# Editing a nanobody against endoribonuclease HigB

Target, HigB: MIKSFRSRALKRFWGKGDASGLRPDWVKKITRQLDLLDQAVRPEDMDVVSYGFHALTGDRAGRFSVTVSRNWRLTFGFDGPDAVDVDVEDYHGS

Starting nanobody: QVQLQESGGGLVQPGGSLRLSCAASGFTLSNDRMSWVRQAPGEGREWVSSIASIVDSTYYADSVKGRFTIARDNVKNTLYLLMDSLKSDDTAVYYCARRVRSYFKNIISWGQGTQVTVSS

Predicted complex (target, then binder):
Amino acid sequence: MIKSFRSRALKRFWGKGDASGLRPDWVKKITRQLDLLDQAVRPEDMDVVSYGFHALTGDRAGRFSVTVSRNWRLTFGFDGPDAVDVDVEDYHGS
Amino acid sequence: QVQLQESGGGLVQPGGSLRLSCAASGFTLSNDRMSWVRQAPGEGREWVSSIASIVDSTYYADSVKGRFTIARDNVKNTLYLLMDSLKSDDTAVYYCARRVRSYFKNIISWGQGTQVTVSS
């Protein structure tokens, strides 16, 4: 299950349904991705065909990424069966 | 009303096997994330294993990997923990746990537990 967030916007959205910190065009996809992440027991449960799931490397090793939009990723780590430090990140620096 | 009832505990020799059962009522077990958690005397609760909803994805604590198997029977609405190669460190009360998210909150339901004792 999801235990923690780096993103305050995701924390408000997940914790009380407050989507004010998210772009409206992300909300539908982020809802589906967070719902799946919350049911996940390991990172590979996020390896859905359209999500572009992959492990991050370098100083981001131990974290994983799925695609929200062209330039934006949902990123997360795992602690045992639980997703931790969930964030939404600009992947290409635009 | 949501209820979880564990059974199948008992006294077993080291190297032995047990199957724990958790009969669920008041909800459909396959729709929710389910876990086994154990508590040894004088210790906190230790997570043992979890199974994801809908998909048969499973995960285990390092202390039980390769010895324990979590499974579910959706017809009987029952969760199982198959325990092999038991050792004295596995002695504990074993709890079945249901986690559901409702109205943005985590709700955790517990059974009453079943005692597993591995004699030295």

The site on HigB includes M1, a stretch from W14 to G17, a partly acidic stretch from L36 to D47, and G80, P81 and D82. Numbering runs sequentially along each chain, without an antibody scheme. All structures and binding outcomes here are computer predictions, not measurements.

Each design is made from and compared with the template, the best design so far, initially the starting nanobody. Edits are always in the binder.

## R33L + F104W

Q: Should R33L + F104W be considered a gain-of-binding variant?

A: No, it is predicted to lose much of its binding. In the template, CDR1's R33 forms a salt bridge with target D82 and hydrogen-bonds to the P81 backbone, while CDR3's F104 rests against target G15, K16 and G17. Leucine can make neither polar link, but the variant cannot be placed reliably, so neither edit can be singled out.

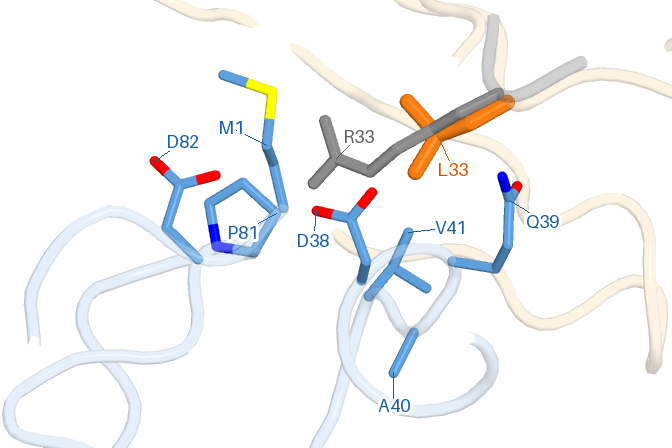
R33L near target M1, V41, P81 and D82, with the old side chain gray, the new one orange and target residues blue. Here and below, any dashes link polar atoms that lie close in one sampled model; the description keeps to bonds found in a majority of the models.

## T58M + R101Y

Q: Does T58M + R101Y render the binder less effective?

A: Yes, far less effective, by prediction. CDR2's T58 only grazes target V41 and R42, whereas CDR3's R101 lies against target W14 and hydrogen-bonds to its backbone. Losing arginine seems the likelier cause, though the new contacts are uncertain.

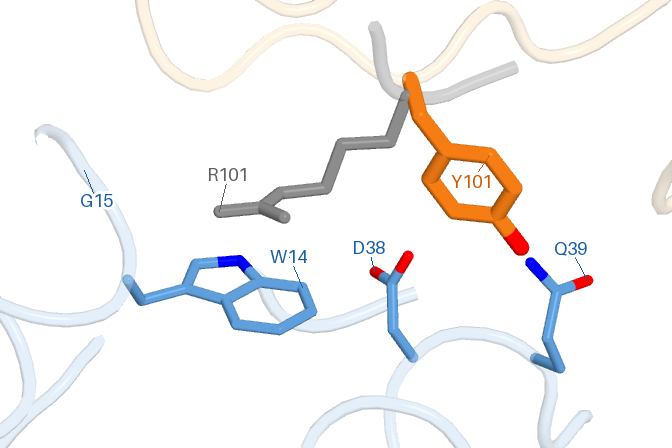
R101Y overlaid on the template's pose, near target W14, G15 and D38.

## Y59I + R99Y

Q: Is binding gained or reduced with Y59I + R99Y?

A: Predicted binding is gained, and this becomes the template. In CDR2, I59 keeps tyrosine's packing against target V41 and P81 but gives up G80. In CDR3, Y99 still touches target M1 and trades arginine's salt bridge and backbone bond with target D38 for packing and a hydrogen bond there. Either edit, or both, could supply the gain.

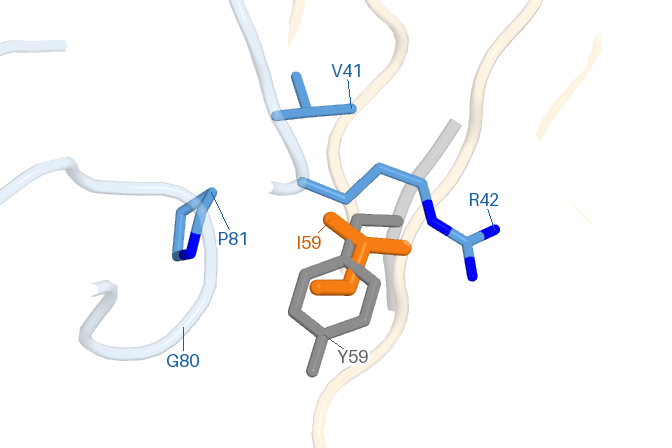
Y59I beside target V41, G80 and P81.

## V55N

Q: Does V55N help or harm binding?

A: It helps in the model and is carried forward. CDR2's V55 only brushes target D45, and N55 has no stable partner. Nearby, binder I54 gains packing against D45, while binder S53 loses its hydrogen bond to target Q39. The benefit may be indirect, through a resettled loop.

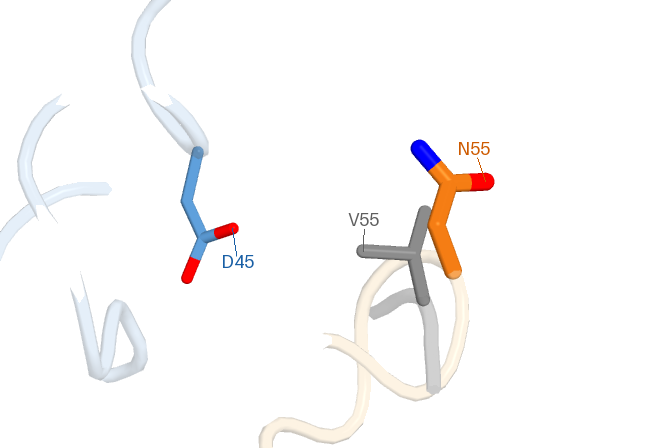
V55N near target D45.

## N55R + I59T

Q: What does N55R + I59T do to the strength of the complex?

A: It strengthens the modelled complex, giving a new template. Unlike asparagine, R55 just reaches target E44, D45 and D47, so attraction to these acids may contribute. T59 sits against target V41 and P81 as isoleucine does. The two edits' shares cannot be separated.

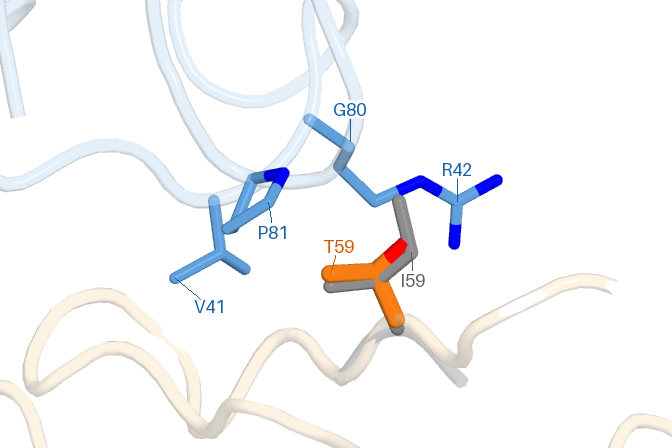
I59T beside target V41 and P81.

## I51Y + R101L

Q: Does I51Y + R101L count as a gain-of-binding variant?

A: No, it shows a large predicted loss. CDR2's I51 hardly meets target V41, while leucine at 101 cannot reproduce arginine's hydrogen bond to the target W14 backbone. That may matter, but no dependable pose emerges to show it.

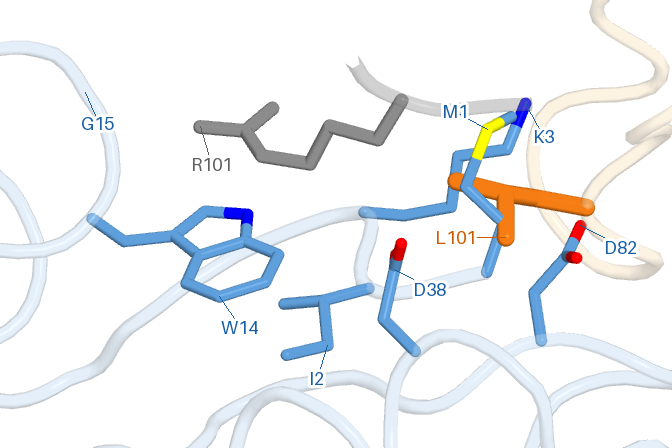
R101L overlaid on the template's pose, near target M1, W14 and G15.

## R101I

Q: Does R101I make the binder less effective?

A: Yes, it is expected to bind far less well. Isoleucine still contacts target W14, but the backbone hydrogen bond is gone and the nanobody sits differently. This single edit suggests that hydrophobic contact alone cannot replace arginine.

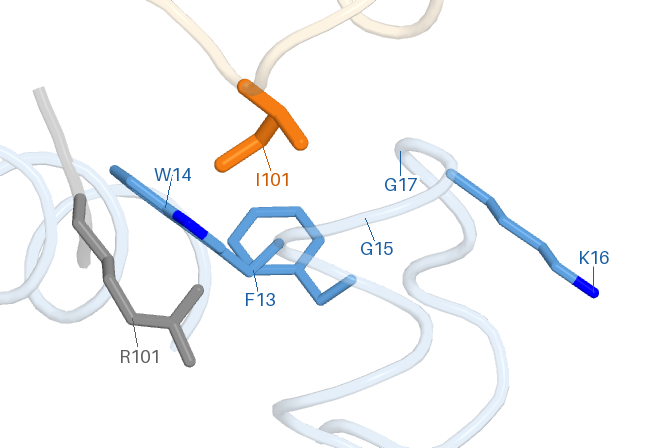
R101I near target W14 and G15, with the template laid onto this design's pose.

## R33S + T58A

Q: Is binding gained or reduced with R33S + T58A?

A: Computed binding is greatly reduced. The template's R33 lies against target M1, Q39 and V41, bonds to the A40 and P81 backbones, and pairs with D82. Short, uncharged serine offers only a hydrogen bond to the target Q39 backbone. Position 58 stays marginal to the interface, which points toward R33S.

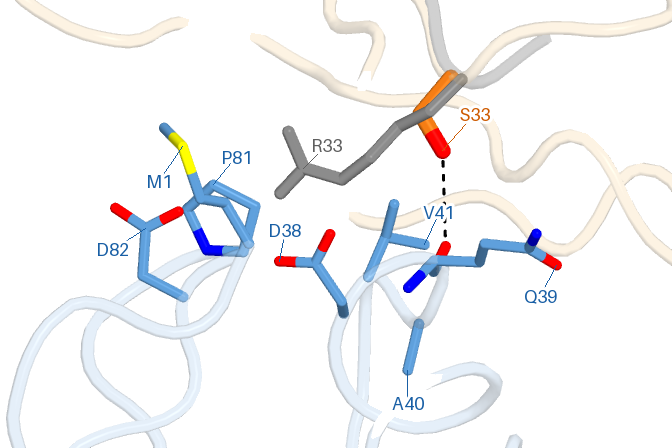
R33S among target Q39, A40, P81 and D82.

## R33F + T59Y

Q: Put plainly, does R33F + T59Y help or harm binding?

A: It harms predicted binding badly, leaving no trustworthy pose. Phenylalanine has neither a charge for target D82 nor donors for the target backbone. Tyrosine at 59 fits against target V41 and P81 in the starting design, so R33F is the stronger suspect.

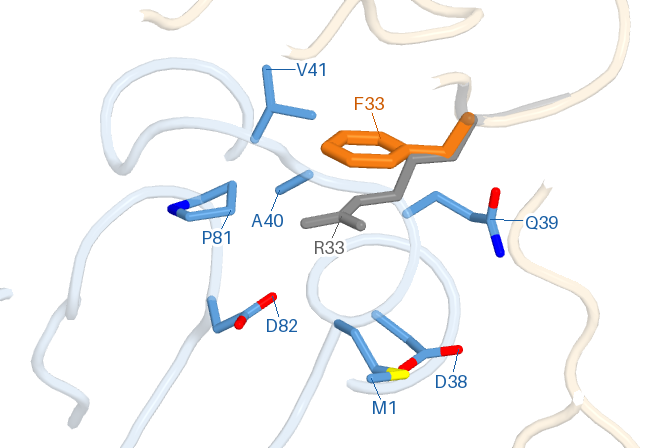
R33F overlaid on the template's pose, near target V41, P81 and D82.

## Y99E + R101Y

Q: What does Y99E + R101Y do to the strength of the complex?

A: It is predicted to weaken it greatly. Glutamate would put negative charge where Y99 bonds to acidic target D38, and tyrosine may not reach the target W14 backbone as R101 does. Both are inferences, since the variant's placement is unreliable.

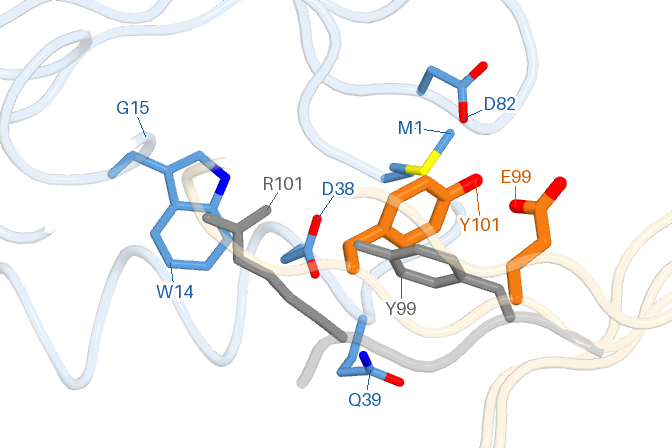
Y99E + R101Y overlaid on the template's pose, near target M1, W14 and D38.

## R55D + T59Y

Q: Should R55D + T59Y be considered a gain-of-binding variant?

A: No, modelled binding falls sharply. Aspartate could be repelled by target E44, D45 and D47, and tyrosine restores bulk beside target V41 and P81. Without a credible pose, the cause stays open.

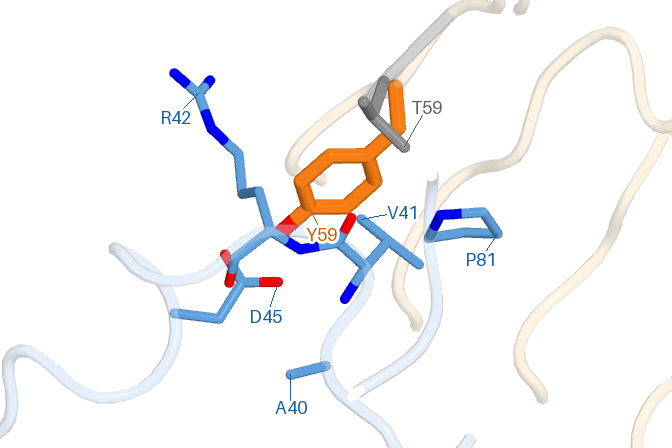
T59Y overlaid on the template's pose, near target V41, R42 and P81.

## S57Y + Y99L

Q: Does S57Y + Y99L render the binder less effective?

A: Yes, much less so in the prediction. CDR2's small S57 hydrogen-bonds to target D45, where tyrosine may be crowded. Leucine lacks the hydroxyl that lets Y99 bond to target D38. The model cannot settle where either new residue sits.

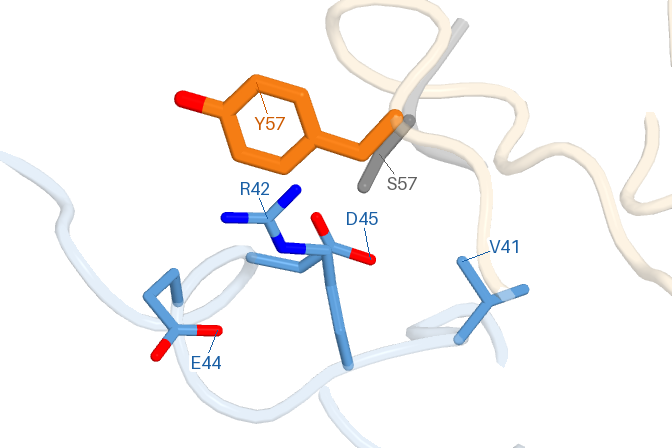
S57Y near target R42, E44 and D45.

## R101G

Q: Is binding gained or reduced with R101G?

A: Predicted binding is heavily reduced. With no side chain, glycine keeps neither the packing nor the hydrogen bond at target W14 and finds no lasting substitute. Here the loss traces to position 101 alone.

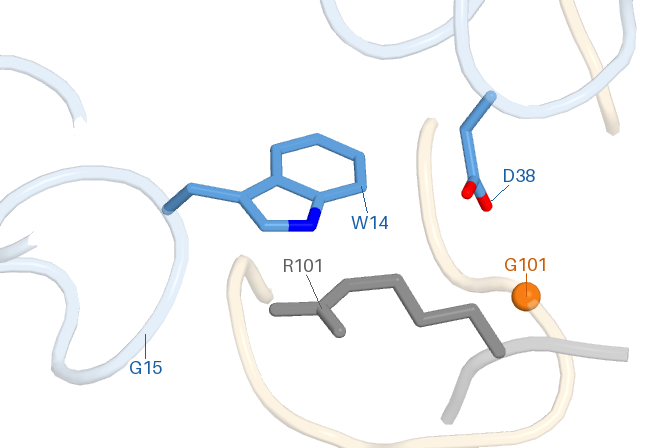
R101G near target W14, G15 and D38.

## Y99L + F104R

Q: Does Y99L + F104R help or harm binding?

A: It does great harm to computed binding. L99 loses target D38 and only skims M1, while R104 leaves target G15, K16 and G17 and merely grazes W14. The nanobody shifts: binder R33 loses target Q39 and A40, and binder R101 loses its backbone bond. The replaced aromatics may help hold both arginines in position.

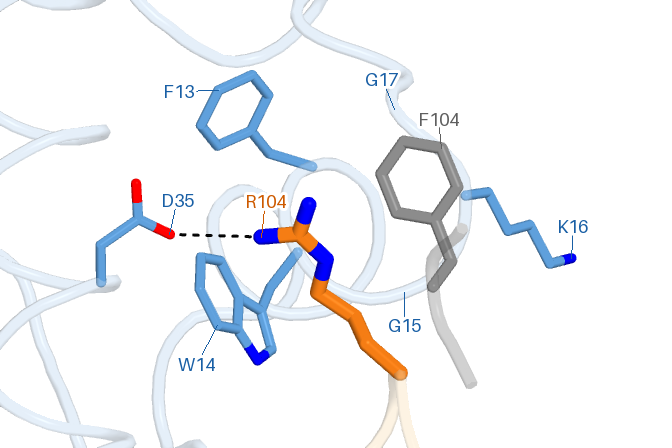
F104R near target W14, G15, K16 and G17.

## Y99S + R101G

Q: What does Y99S + R101G do to the strength of the complex?

A: It severely weakens the predicted complex, and no reliable pose is found. Serine is probably too short to span target M1 and D38 as Y99 does. R101G alone already forfeits target W14 at great cost, so serine's share is unknown.

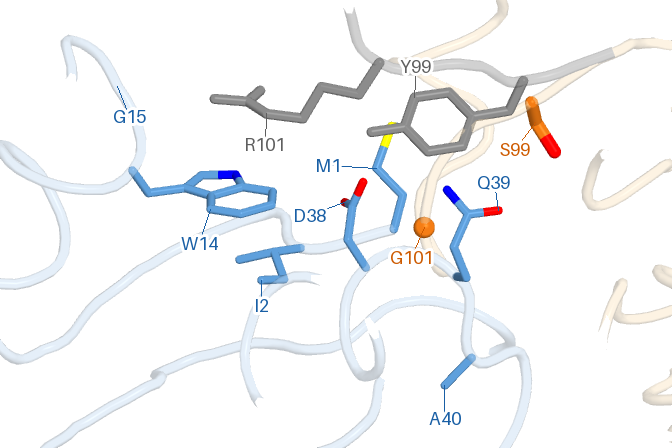
Y99S + R101G overlaid on the template's pose, near target M1, W14 and D38.

## S57H + F104Q

Q: Is S57H + F104Q a gain-of-binding variant?

A: No, a large loss is predicted. H57 keeps serine's hydrogen bond to target D45 and adds packing against R42 and D45. Q104, however, only brushes the target stretch that phenylalanine covers, and binder R33 loses contact with target Q39. Losing a flat ring against this glycine-rich surface is the likelier explanation.

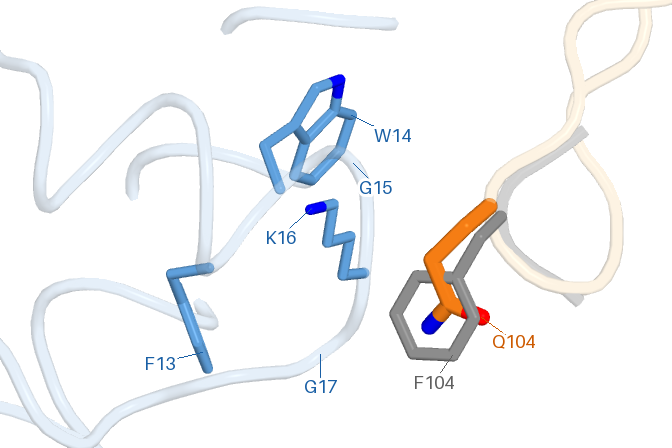
F104Q beside target W14, G15, K16 and G17.

## V55R + Y59T + R99Y

The best design overall comes from the N55R + I59T step. It differs from the start by V55R + Y59T + R99Y and is predicted to bind far better, with a confidently modelled interface.

Final nanobody: QVQLQESGGGLVQPGGSLRLSCAASGFTLSNDRMSWVRQAPGEGREWVSSIASIRDSTTYADSVKGRFTIARDNVKNTLYLLMDSLKSDDTAVYYCARYVRSYFKNIISWGQGTQVTVSS

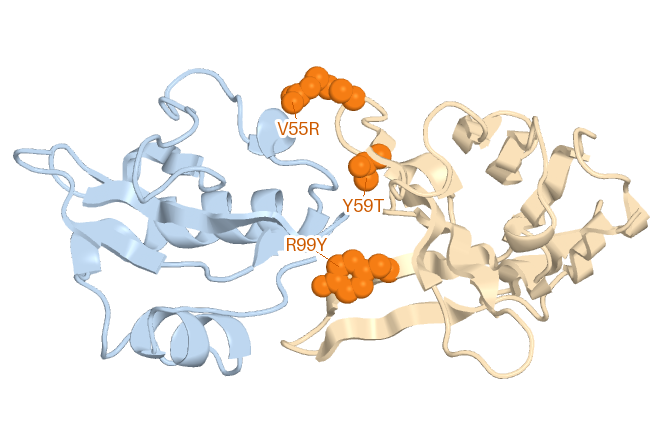
The final complex, with HigB pale blue, the nanobody pale orange and side chains that differ from the start as orange spheres.

## What HigB wants from a binder

The predictions favor arginine at binder 101, against target W14 and its backbone, and at 33, reaching target D82 and nearby backbone. Single edits support the first, while the second rests on paired edits. They also favor aromatics in CDR3: Y99 across target M1 and D38, and F104 over target G15 to G17.

In CDR2, the favored combination is compact T59 against target V41 and P81, S57 bonding to target D45, and R55 near the acidic patch. Binder W47, S50, A52, I54 and N106 add packing but are untested.

The predictions argue against replacing R33 or R101 with small, aliphatic or aromatic residues and, less certainly, against removing the rings at 99 and 104 or placing acids at 55 and 99.